# Mutating a nanobody against an HPr family phosphocarrier protein

The starting design is a 116-residue nanobody that rests its CDR3 loop and part of its framework against an HPr family phosphocarrier protein from Oceanidesulfovibrio. Every structure and outcome here is computed, and none rests on a binding measurement.

Target: MAERKDTMENAENGDVLTARTEVRVMNEQGLHARPAAKLAQEAQKYGCEVYLVAGDERVDAKSVVDILTLAAAHGTDLVLETQGEGASEAADRLALFFRNRFEDTV

Starting nanobody: EVQLVESGGGLVQAGGSLRLFCAASGFTFDFAYQAWLRQAPGKRREWVALIRGDGSTEYADSVKDRFTISRDNAKNTVSLQMNSLKPEDTAIYFCARFSWDSPGLWGQGTQVTVSS

Backbone model:
Amino acid sequence: MAERKDTMENAENGDVLTARTEVRVMNEQGLHARPAAKLAQEAQKYGCEVYLVAGDERVDAKSVVDILTLAAAHGTDLVLETQGEGASEAADRLALFFRNRFEDTV
Amino acid sequence: EVQLVESGGGLVQAGGSLRLFCAASGFTFDFAYQAWLRQAPGKRREWVALIRGDGSTEYADSVKDRFTISRDNAKNTVSLQMNSLKPEDTAIYFCARFSWDSPGLWGQGTQVTVSS
Repeated sequence: MAERKDTMENAENGDVLTARTEVRVMNEQGLHARPAAKLAQEAQKYGCEVYLVAGDERVDAKSVVDILTLAAAHGTDLVLETQGEGASEAADRLALFFRNRFEDTV
Repeated sequence: EVQLVESGGGLVQAGGSLRLFCAASGFTFDFAYQAWLRQAPGKRREWVALIRGDGSTEYADSVKDRFTISRDNAKNTVSLQMNSLKPEDTAIYFCARFSWDSPGLWGQGTQVTVSS
């Protein structure tokens, strides 16, 4: 919360809530189809927009094929960017996914 | 050792057609997606067409209704029929195979040049 630009003071102007979180690909074989599909499924649970940013490239994290075009290898640093209602929760939850290498946790 | 090899690229006049082929050596496995991507000079690589394991397809808006991805499982090949080509379709075209539990495989690319 404190690291984000919260638009609540600017609500009269229709500002969009935005969160940005640095994440890293921890999977030894990279962001291949199974982790990409799990990431997309988790992102689709949120109504906000969700993006992954790698340098100049910005892709829709709700699209498996867009995620795969990043070809992100093990150890790649990315920015997870969320916009809209629930952006902070989505960013927090999805960052956990990266830390857990897109595996379910008990 | 598994490789993807593209073929069928070349020079074509605007409004023309080309058919690209992608052959895989040394494997016949289930995969999540097979796709064609392209990279134009000075641009980032973008996907243009994909086909899923269940046979469903998806296209980028820029090529919809002009390109058709097809799969021949018996020959372990994927093709891209490109019709009504435009100069902006000029790019290196890559095929890629995205496996569920392994890194993606990429071909080395084939040049397609559309002259006006």

Numbering is sequential along each chain, with no antibody scheme applied.

The binder covers two neighbouring patches. At the first, its S99 and W100 make backbone hydrogen bonds to the target's H32, A33 and R34, its D101 forms a salt bridge with R34, and its P103 lies against Q29. At the second, a largely nonpolar helical face, binder Y33, L37, W47, L50 and F98 cover target V64, V65, L68 and T69. Binder W47 also hydrogen-bonds to target D66, while binder R44 reaches target D56 and E57.

Each variant carries mutations in the binder and is compared with the template, the best design so far.

## 1. Positions 32, 98 and 101

Changing A to N at position 32, F to L at 98 and D to V at 101 gives a large predicted loss. No reliable pose emerges. Valine cannot keep the salt bridge to target R34, and leucine offers target L68 less surface than phenylalanine, so either could contribute.

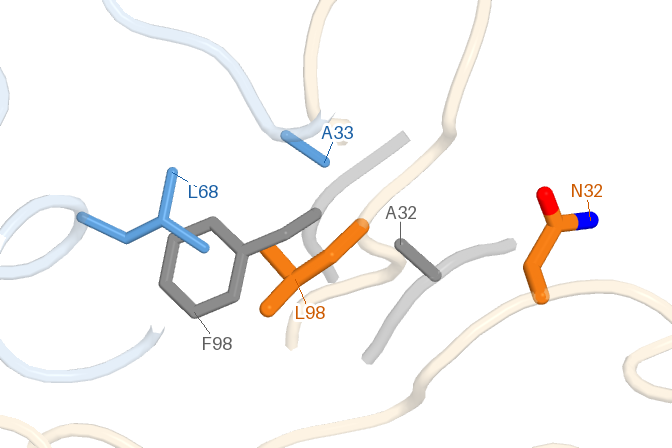
F to L at 98 and A to N at 32 with target A33 and L68, showing old side chains gray, new ones orange and target residues blue. Here and below, any dashes link polar atoms that lie close in one sampled model; the discussion ignores those that don't recur across predictions.

## 2. Positions 98, 100 and 101

The mutations F to M at position 98, W to F at 100 and D to I at 101 are predicted to be very harmful. The binder cannot be placed with confidence. The charge facing target R34 is gone, and a smaller ring replaces the tryptophan that covered target A33 and R34.

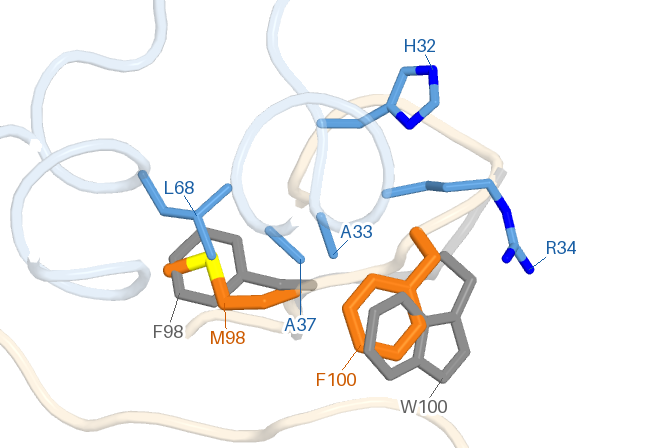
W to F at 100 and F to M at 98, overlaid on the template's pose, with target A33, R34 and L68.

## 3. Positions 50, 99 and 100

With L to S at position 50, S to Q at 99 and W to L at 100, the variant is far inferior by the score. Its placement is uncertain. Serine in CDR2 removes a nonpolar partner for target V65 while position 100 shrinks, plausibly weakening both patches.

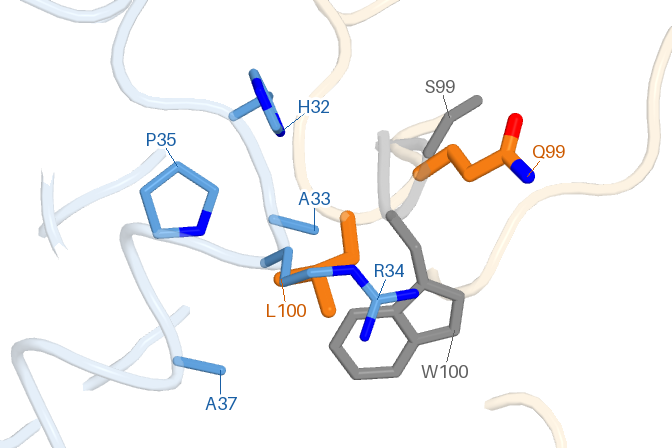
W to L at 100 and S to Q at 99, overlaid on the template's pose, with target H32, A33 and R34.

## 4. Positions 33 and 99

For Y to D at position 33 and S to R at 99, the predicted effect is strongly negative. No dependable pose is found. Aspartate would put a charge beside nonpolar target V64 and L68, and arginine would bring a positive charge near target R34.

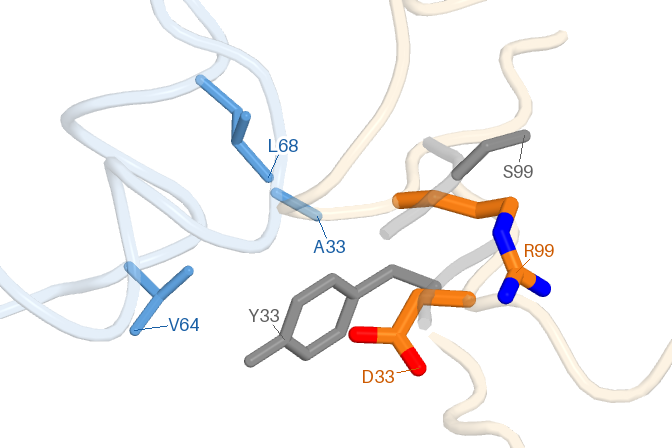
Y to D at 33 and S to R at 99, overlaid on the template's pose, with target A33, V64 and L68.

## 5. Positions 99, 100 and 103

Combining S to R at position 99, W to V at 100 and P to F at 103 brings a large predicted loss. The complex is poorly defined. Valine probably cannot replace tryptophan's broad contact with target A33 and R34, and losing proline may loosen CDR3.

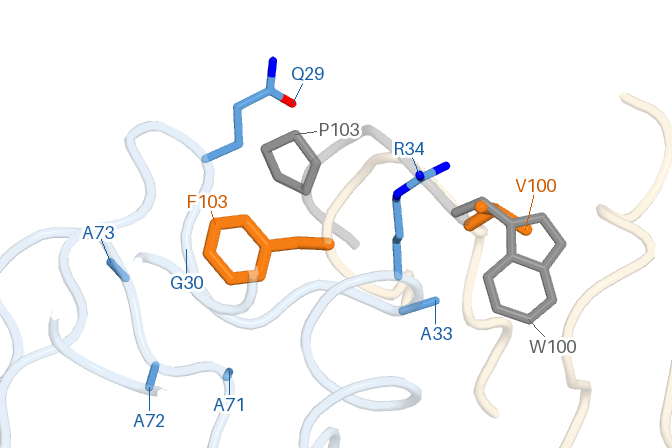
W to V at 100 and P to F at 103 with target Q29, A33 and R34.

## 6. Positions 32 and 100

A to F at position 32 with W to N at 100 is predicted to be very harmful. Without a trustworthy pose, the cause is conjecture: phenylalanine may crowd target A33, and small, polar asparagine gives up most of tryptophan's packing surface.

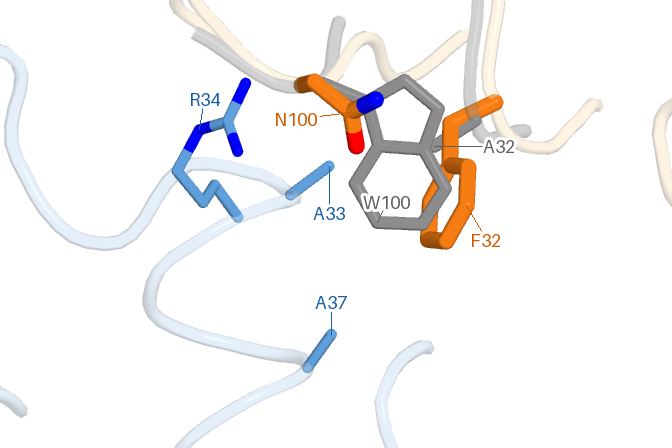
W to N at 100 and A to F at 32 with target A33, R34 and A37.

## 7. Positions 32 and 99

A to V at position 32 with S to F at 99 is predicted to be helpful. Valine in CDR1 presses against target A33, which alanine only grazed, and F99 keeps the backbone hydrogen bond to that residue. Binder W100 gains contact with target A37, and binder W106 with target A71, although binder R44 leaves target D56 and E57. Closer nonpolar packing may outweigh that loss. Both mutations enter the template.

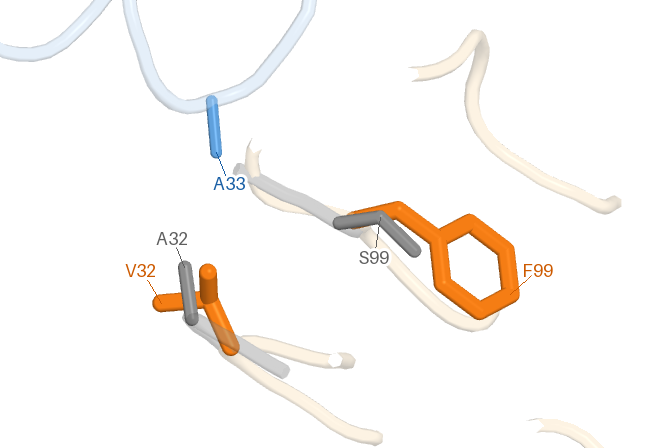
S to F at 99 and A to V at 32 with target A33.

## 8. Positions 29 and 33

Changing F to P at position 29 and Y to I at 33 yields a predicted gain. The contacts do not explain it. Binder position 29 has no lasting target contact before or after, and isoleucine only brushes target V64, V65 and L68, whereas the template's tyrosine lay against the last two. Both CDR1 mutations are carried forward.

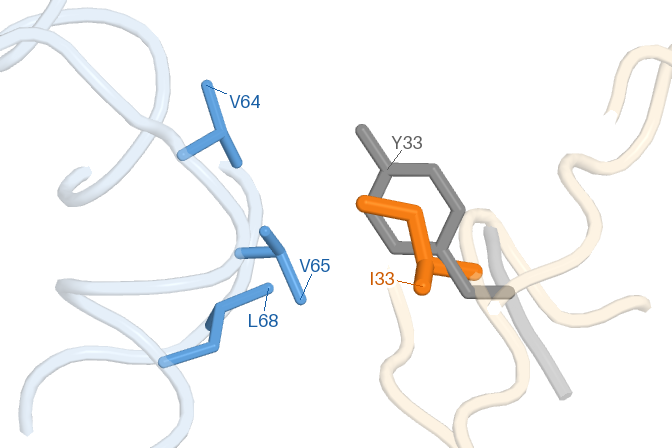
Y to I at 33 with target V64, V65 and L68.

## 9. Positions 35 and 101

A to I at position 35 with D to Y at 101 is inferior by the score. Tyrosine rests against target R34 but forfeits the salt bridge. Isoleucine adds only glancing contact with target V65 and T69, and binder W47 loses its hydrogen bond to target D66. The new packing apparently fails to repay these polar losses.

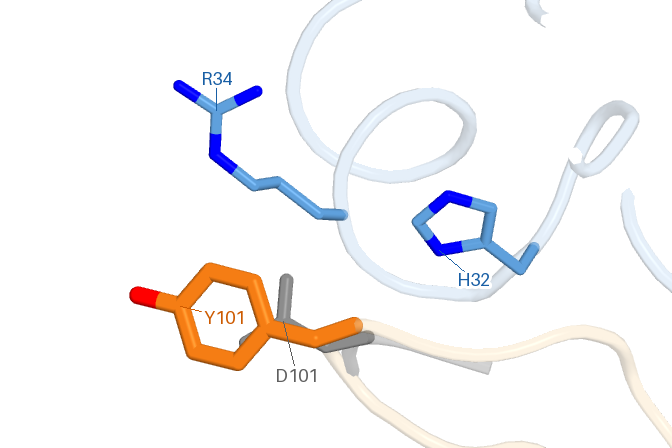
D to Y at 101 with target H32 and R34.

## 10. Positions 33, 98 and 101

For I to M at position 33, F to Y at 98 and D to E at 101, the predicted effect is strongly negative. The contacts offer little explanation: methionine meets target V65, tyrosine still covers target L68, and glutamate keeps the salt bridge. Binder W106 does lose target T69, and tyrosine's hydroxyl may suit this nonpolar patch poorly.

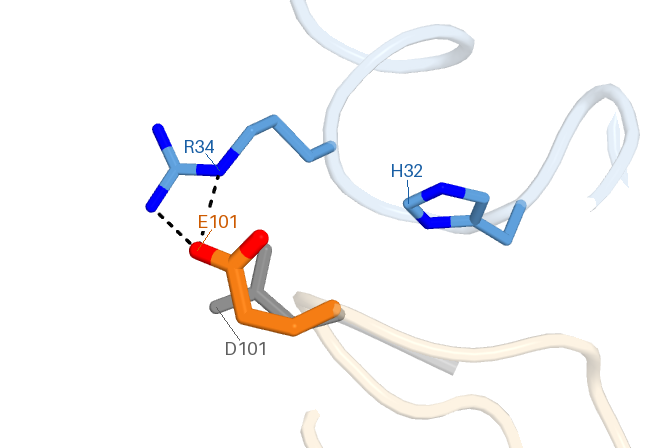
D to E at 101 with target H32 and R34.

## 11. Positions 98, 99 and 103

F to I at position 98, F to Y at 99 and P to W at 103 produce a large predicted loss. Isoleucine retains target L68, and tryptophan spreads across target G30, L31, H32, L68 and A71. However, the backbone bonds to target H32 and A33 disappear, and binder L37 and L50 lose target T69 and V65. The bulky ring may displace the binder.

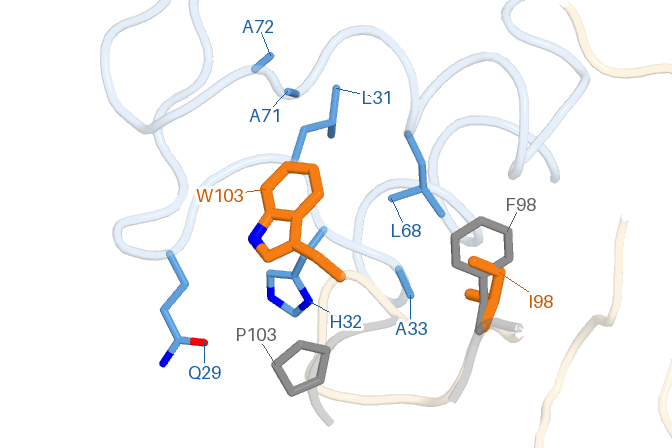
P to W at 103 and F to I at 98, with the old binder overlaid on the new pose, beside target L31, H32, L68 and A71.

## 12. Positions 99, 101 and 102

With F to S at position 99, D to Y at 101 and S to G at 102, the variant is far inferior by the score. Serine preserves the backbone bond to target A33, but tyrosine only skims target Q29, H32 and R34. The missing salt bridge is a likely cost, and glycine may make CDR3 more flexible.

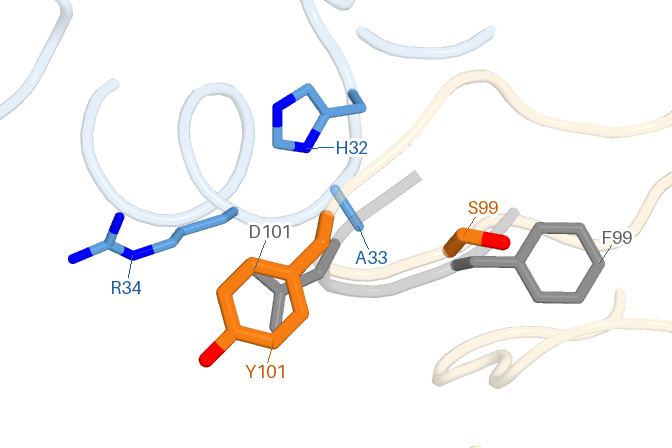
D to Y at 101 and F to S at 99 with target H32, A33 and R34.

## 13. Positions 98 and 99

F to A at position 98 with F to L at 99 is predicted to be very harmful. No convincing pose remains. Alanine probably leaves a gap over target L68, though the leucine may also contribute.

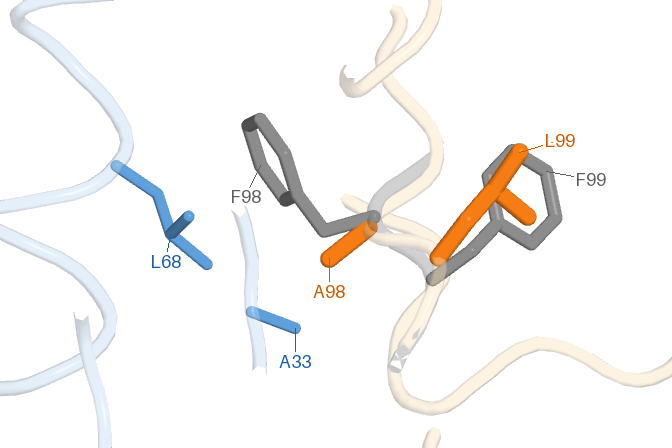
F to L at 99 and F to A at 98 with target A33 and L68.

## 14. Positions 50, 98 and 102

Introducing L to N at position 50, F to L at 98 and S to R at 102 causes a large predicted loss. The binder's position is unresolved. Asparagine is a polar neighbour for target V65, leucine offers target L68 less surface, and arginine may crowd target Q29 and H32.

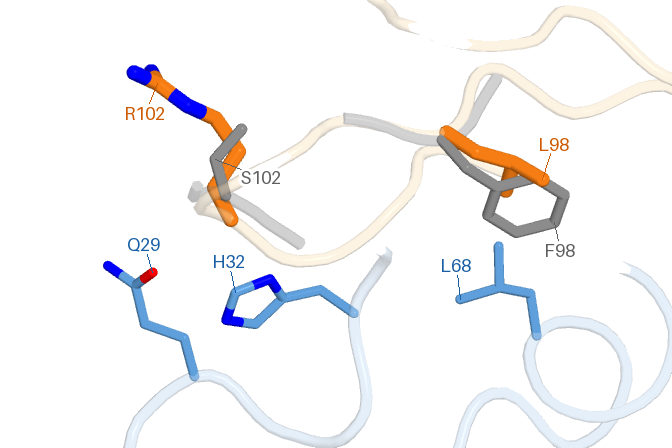
F to L at 98 and S to R at 102 with target Q29, H32 and L68.

## 15. Positions 101, 102 and 103

D to E at position 101, S to T at 102 and P to H at 103 make a variant that is superior by the score. Glutamate maintains the salt bridge to target R34, and threonine, like serine, lightly touches target Q29 and H32. Position 103 trades packing against Q29 for a backbone hydrogen bond, a possible source of the gain. All three join the template, which suggests that glutamate alone does not account for variant 10.

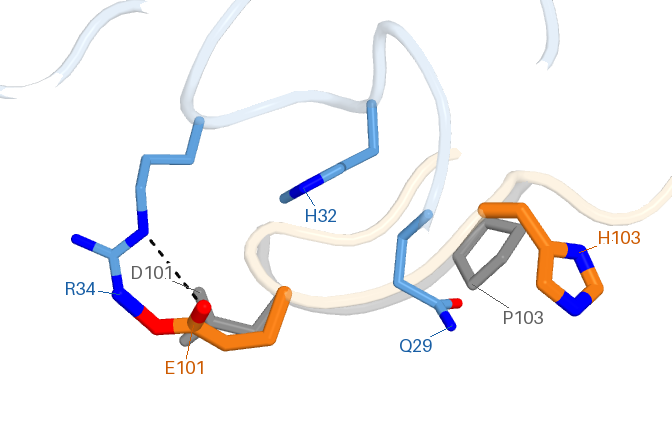
D to E at 101 and P to H at 103 with target Q29, H32 and R34.

## 16. Positions 50 and 102

L to I at position 50 with T to S at 102 is predicted to be harmless but no improvement. Isoleucine covers target V65 as leucine did, and position 102 stays peripheral. Binder H103 adds packing against target Q29 without evident benefit. The template is unchanged.

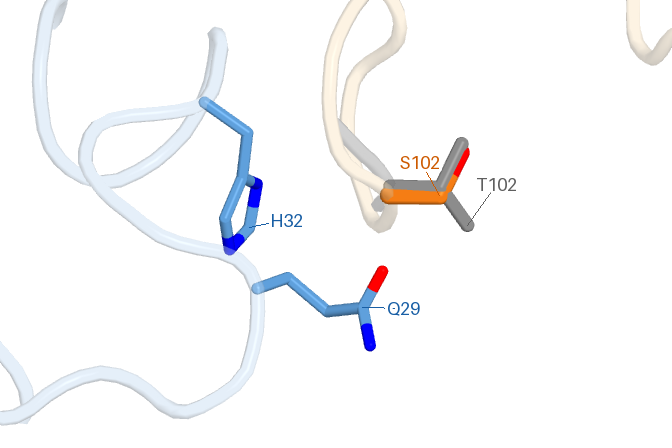
T to S at 102 with target Q29 and H32.

## The final design and what the target wants

Variant 15 is the best overall, far superior to the start by the score, with a confidently predicted interface. It carries P29, V32, I33, F99, E101, T102 and H103.

Final nanobody: EVQLVESGGGLVQAGGSLRLFCAASGFTPDFVIQAWLRQAPGKRREWVALIRGDGSTEYADSVKDRFTISRDNAKNTVSLQMNSLKPEDTAIYFCARFFWETHGLWGQGTQVTVSS

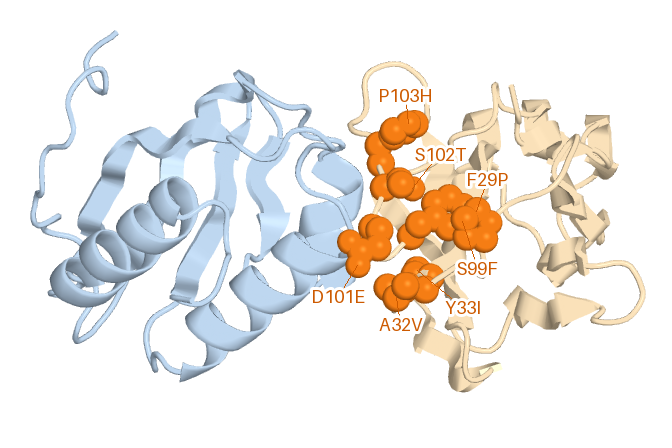
The final complex, target pale blue and binder pale orange, with side chains that differ from the start as orange spheres.

Because the mutations come in groups, individual preferences are inferences. The predictions favor a CDR3 that holds its backbone bonds to target Q29, H32, A33 and R34, with an acidic side chain at 101 to pair with R34. They favor F98 over target L68 and W100 across target A33, R34 and A37; every variant replacing either fares far worse. Binder V32, adopted together with F99, adds packing against target A33.

On the helical face, the predictions favor nonpolar cover for target V65 and T69 from binder L37, W47, W106 and leucine or isoleucine at 50, with W47 also bonding to target D66. They argue against a charge at binder position 33, small polar residues at 50, an uncharged residue at 101, and bulk at 103 that comes at the expense of the backbone bonds.